Client: Which surface of the target does this nanobody cover?

Consultant: It lies across several strands and a neighbouring helix of the ribonuclease P protein component from Eubacteriales. Structures and binding effects alike are computed by a model, not measured.

Client: Here is the target: MERLKKNYQYQYVYKNGVSASDKYFTVIAAKSGGGPRFGFSVSKKYGKAVARNRLRRRLKECCRLLSPCIRAGFAFVVIPHAPAEDFSEIKKSLTALFKRHKAWIGEECES

And the starting nanobody: QVQLVESGGGLVQAGGSLRLSCAASGATYDVPTMTWFRQAPGKEREFVAAVNVILGTTTYLPSVKGRFTISRDNAKNTVYLQMSSLKPEDTAVYYCGGSRRFGIGPRVEQDYWGQGTQVTVSS

Numbering sequentially along each chain, what touches what?

Consultant: In the binder's CDR3, Arg100, Phe102 and Gly103 form backbone-to-backbone hydrogen bonds with target Ser19, Gly17 and Tyr14, respectively. CDR2's Ile54 and Leu55 rest against target Ile79 and Tyr14. In CDR1, Tyr29 lies along target Ser21, Asp22 and Lys23, while Asp30 forms a salt bridge with the target's own Arg100.

Client: What does Arg101→Met/Phe102→Tyr do in the first round?

Consultant: It scores far below the start. Binder Arg101 only grazes target Gly17 and Val18, whereas Phe102 nestles against target Tyr14 and Ile28. With a charge removed and a ring hydroxyl added, the nanobody cannot be placed reliably.

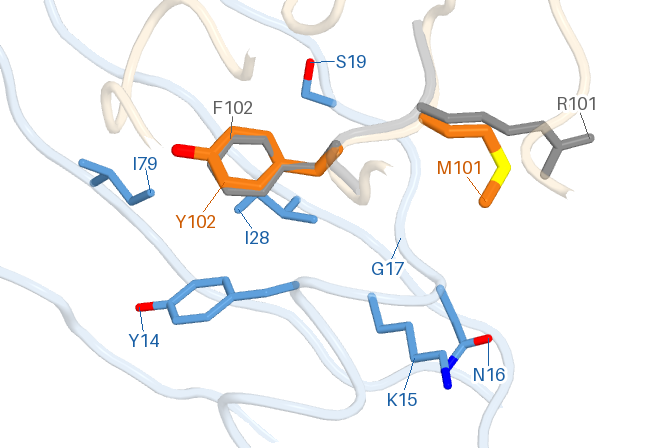
Arg101→Met/Phe102→Tyr near target Tyr14, Gly17 and Ile28, with old side chains gray, new ones orange and target residues blue. The close-ups each come from a single predicted structure, whose polar contacts are dashed; the text counts only contacts that most of the models share.

Client: And Tyr29→Asn/Phe102→Tyr?

Consultant: That ranks far lower too, again without a dependable binding mode. The shared tyrosine may put a hydroxyl somewhere too greasy for it, but the binder also gives up its ring along target Ser21 to Lys23.

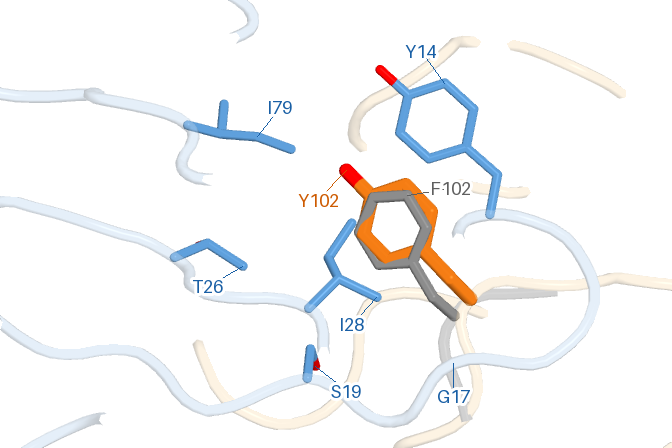
Phe102→Tyr beside target Tyr14, Ile28 and Ile79.

Client: How does Asp30→Ser/Val108→Ile fare?

Consultant: It underperforms badly in silico. Neutral serine loses the salt bridge to target Arg100 and finds no steady replacement, and packing on target Asp22 and Ile79 disappears elsewhere. CDR3 position 108 has no lasting contact either way, so serine is the likelier cause.

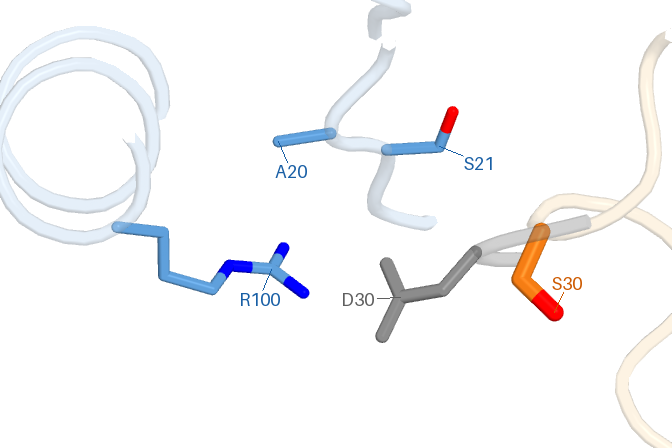
Asp30→Ser with target Ala20, Ser21 and Arg100.

Client: What about Arg101→Lys/Phe102→Met?

Consultant: By the score it is far inferior, and its placement is uncertain. Lysine keeps the charge, so I suspect the flexible methionine, which offers no flat ring to target Tyr14 and Ile28.

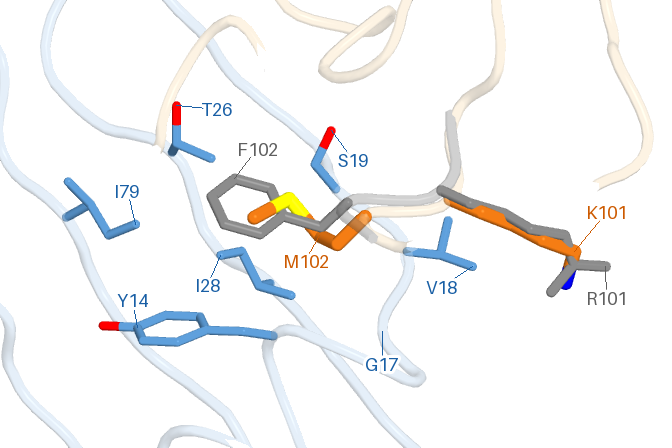
Arg101→Lys/Phe102→Met near target Tyr14, Val18 and Ile28.

Client: And Thr57→Ile/Arg100→Thr?

Consultant: The pair ranks lower than the start. Binder Thr100 keeps the backbone bond to target Ser19, CDR2 position 57 has no steady contact before or after, and Phe102 even gains target Ile79. The contacts don't explain the drop.

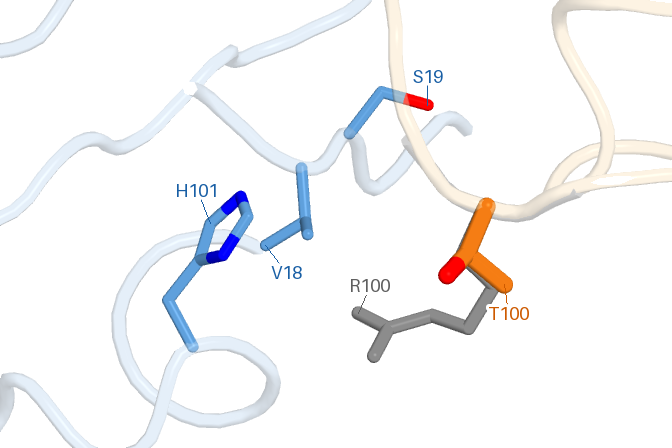
Binder Arg100→Thr beside target Val18, Ser19 and His101.

Client: What happens with Phe102→Leu alone?

Consultant: It is predicted to diminish binding sharply, leaving no trustworthy pose. Leucine is still hydrophobic, so the patch at target Tyr14 and Ile28 appears to need the ring's size and shape as well.

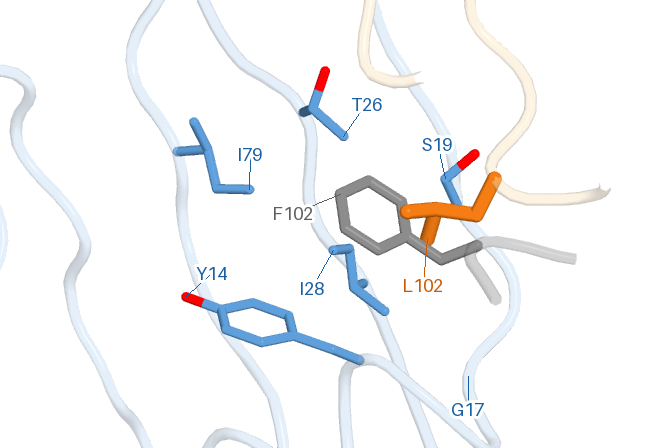
Phe102→Leu among target Tyr14, Ile28 and Ile79.

Client: And Leu55→Phe?

Consultant: This mutation scores above the start and becomes the incumbent, the design that later mutations build on. Leucine touches target Tyr14; the larger ring reaches target Ile79 too, plausibly covering that hydrophobic patch better. Binder Phe102 also picks up Ile79, and Asp30 gains a hydrogen bond to the backbone of target Ser21.

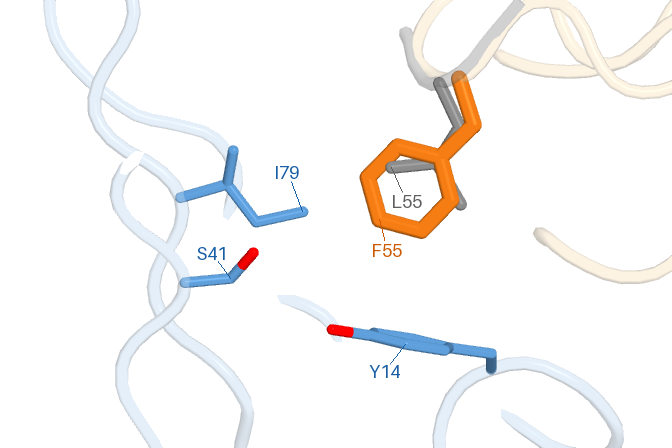
Leu55→Phe with target Tyr14, Ser41 and Ile79.

Client: How does Asp30→Ile/Arg100→Leu compare?

Consultant: It outperforms the incumbent in silico, and both mutations carry forward. Ile30 gives up the salt bridge but packs against target Ser21 and His81, bonding to Ser21 through its backbone. Leu100 keeps the backbone pairing with target Ser19 and adds another hydrogen bond there. Binder Ile54 gains target His81, while Tyr29 loses its Ser21 bond and Asp22 contact. Nonpolar side chains may suit these sites, though neither mutation is isolated.

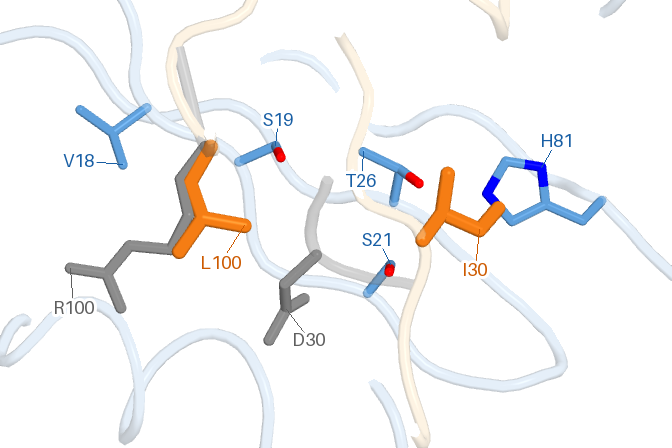
Asp30→Ile/Arg100→Leu near target Ser19, Ser21 and His81, with the old binder laid onto the new pose.

Client: What comes of Phe55→Ile/Phe102→Trp?

Consultant: It ranks far below the incumbent. Ile55 loses target Tyr14 and Ile79, merely brushing Lys45. Trp102 keeps the packing and adds target Thr26, but the CDR3 backbone bonds to target Gly17 and Tyr14 vanish, and binder Ile30 loses contacts too. A lost ring and an enlarged one may both disturb the fit.

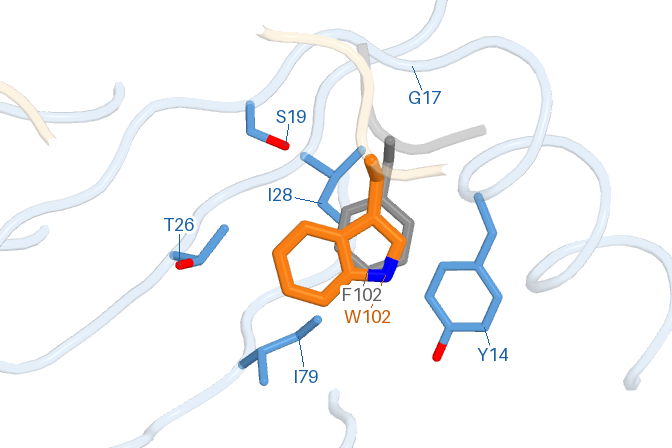
Phe102→Trp among target Tyr14, Thr26, Ile28 and Ile79.

Client: And Ile30→Ser/Phe55→His?

Consultant: The score puts it far below the incumbent. Ser30 only skims target Ser21 and loses His81, while His55 keeps target Tyr14 but not Ile79. Binder Tyr29 regains contacts, apparently too little to offset smaller, more polar side chains at both sites.

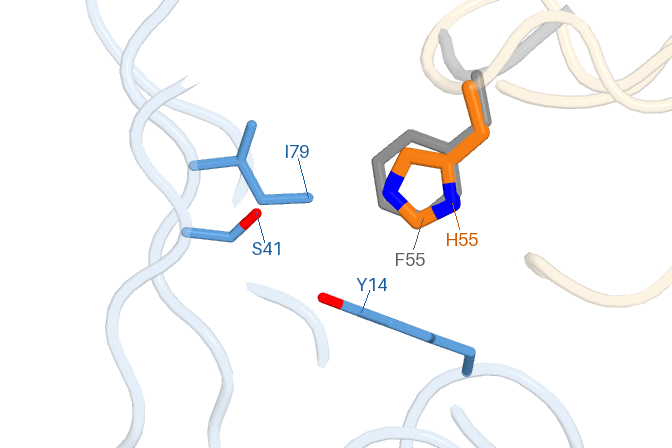
Phe55→His beside target Tyr14, Ser41 and Ile79.

Client: What about the round with Tyr29→Thr/Thr33→Ser?

Consultant: It is predicted to boost binding and becomes the incumbent. By now Tyr29 hardly reaches target Ser21 and Arg100, whereas the compact threonine hydrogen-bonds to Ser21's backbone, although binder Ile30 loses its own bond to that residue. Position 33, also in CDR1, makes no steady contact either way, but an indirect contribution remains possible.

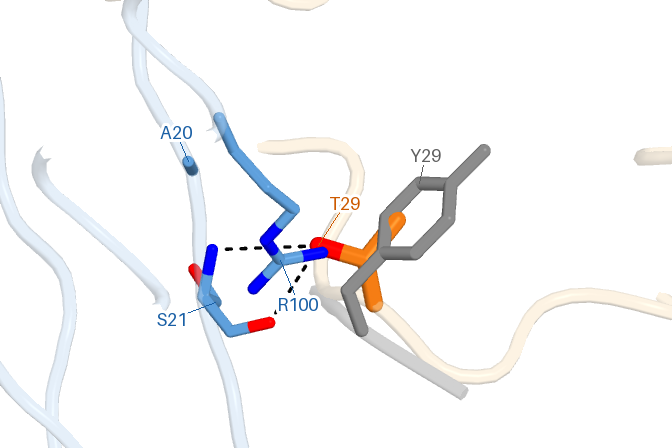
Tyr29→Thr with target Ala20, Ser21 and Arg100.

Client: And Ile54→Ala?

Consultant: It underperforms heavily in silico. Alanine still touches target Thr26 and Ile79, but the binder shifts. Despite new CDR1 contacts, Thr29 loses its bond to target Ser21, Ile30 leaves target His81, and Phe102 loses its bond to target Gly17. Isoleucine's bulk probably keeps the loops seated.

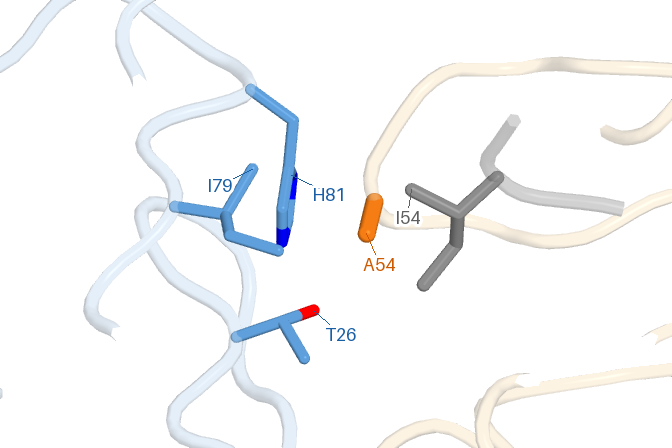
Ile54→Ala against target Thr26, Ile79 and His81.

Client: How does Pro32→Gln/Leu100→Tyr do?

Consultant: It is far inferior by the score, with no reliable docking. In the incumbent, Pro32 grazes target Ser19 and Leu100's backbone bonds to it. Losing proline's rigidity in CDR1 or adding a bulky ring in CDR3 could each upset that pairing.

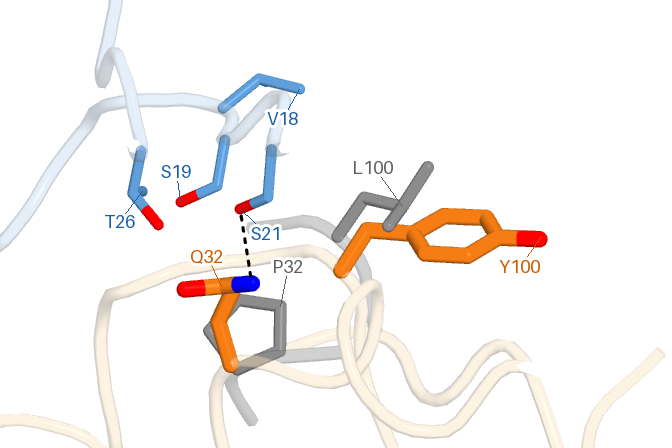
Pro32→Gln/Leu100→Tyr near target Val18, Ser19 and Ser21.

Client: And Arg101→Tyr/Phe102→His?

Consultant: This ranks far lower, and no convincing complex emerges. Arg101 touches target Asn16, Gly17 and Val18 only lightly, so the likelier problem is polar histidine replacing the ring against target Tyr14, Ile28 and Ile79.

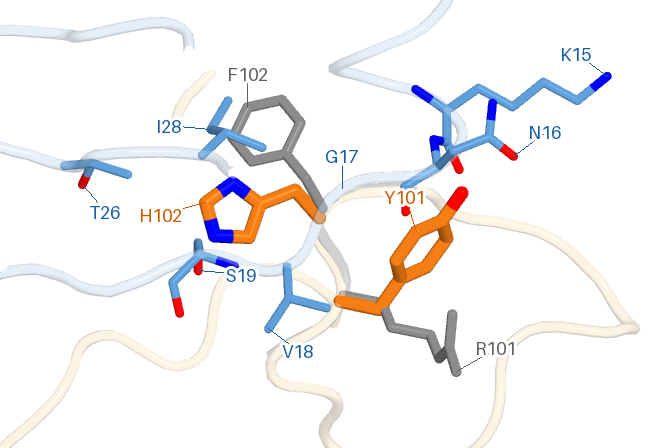
Arg101→Tyr/Phe102→His laid onto the earlier design's pose, near target Asn16, Gly17, Val18 and Ile28.

Client: What does Thr29→His/Phe102→Val give?

Consultant: It scores far below the incumbent and cannot be positioned with confidence. The threonine bonded to target Ser21 is gone, and valine is probably too short to span target Tyr14, Ile28 and Ile79.

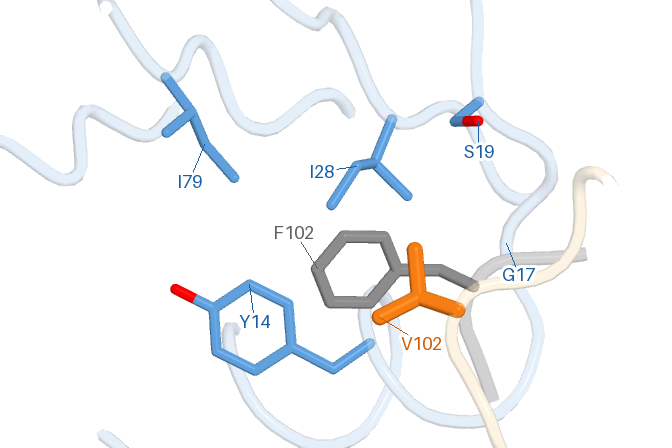
Phe102→Val beside target Tyr14, Ile28 and Ile79.

Client: And Thr29→Ile/Phe102→Trp?

Consultant: Predicted binding diminishes greatly. Ile29, lacking a hydroxyl, loses the bond to target Ser21. Trp102 keeps the packing and the bond to target Gly17, and adds Ser19, but binder Ile54 comes off target Thr26 and Ile79. The larger ring may displace it, though the two mutations can't be separated.

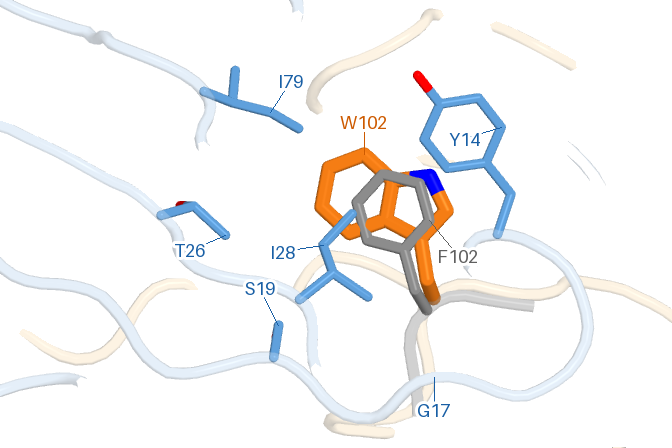
Phe102→Trp with target Tyr14, Ser19, Ile28 and Ile79.

Client: Which design ranks highest overall?

Consultant: The one carrying Tyr29→Thr/Asp30→Ile/Thr33→Ser/Leu55→Phe/Arg100→Leu, which scores far above the start and has a confidently predicted interface.

Its sequence is: QVQLVESGGGLVQAGGSLRLSCAASGATTIVPSMTWFRQAPGKEREFVAAVNVIFGTTTYLPSVKGRFTISRDNAKNTVYLQMSSLKPEDTAVYYCGGSLRFGIGPRVEQDYWGQGTQVTVSS

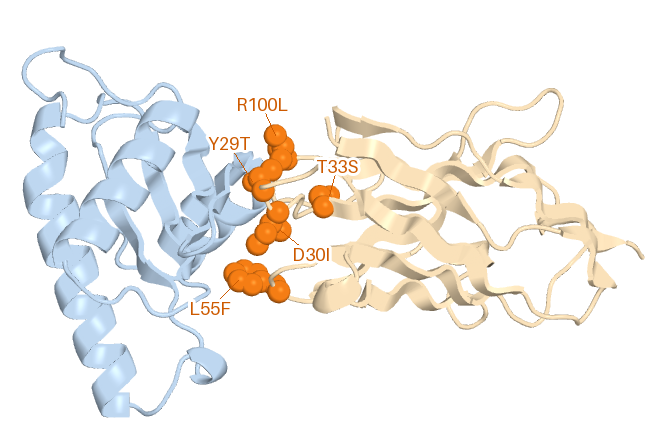
The whole final complex, with the target pale blue, the binder pale orange and side chains that differ from the start as orange spheres.

Client: So what does this target want from a binder?

Consultant: The predictions favor well-fitted hydrophobic packing beside backbone hydrogen bonds. Binder Phe102 covers target Tyr14, Ile28 and Ile79, Phe55 adds a ring against Tyr14 and Ile79, and Ile54 supplies bulk over Thr26 and Ile79. Single mutations support each of these choices. The CDR3 backbone at 100, 102 and 103 pairs with target Ser19, Gly17 and Tyr14.

On the weaker evidence of paired mutations, the predictions also favor a small hydrogen-bonding threonine at binder position 29, nonpolar isoleucine at 30 against target Ser21 and His81, and leucine at 100. They argue against trimming Ile54, putting serine at 30, or using isoleucine or histidine at 55. Above all, they favor keeping Phe102, since every variant replacing it, whether with something smaller, larger or more polar, ranks far lower.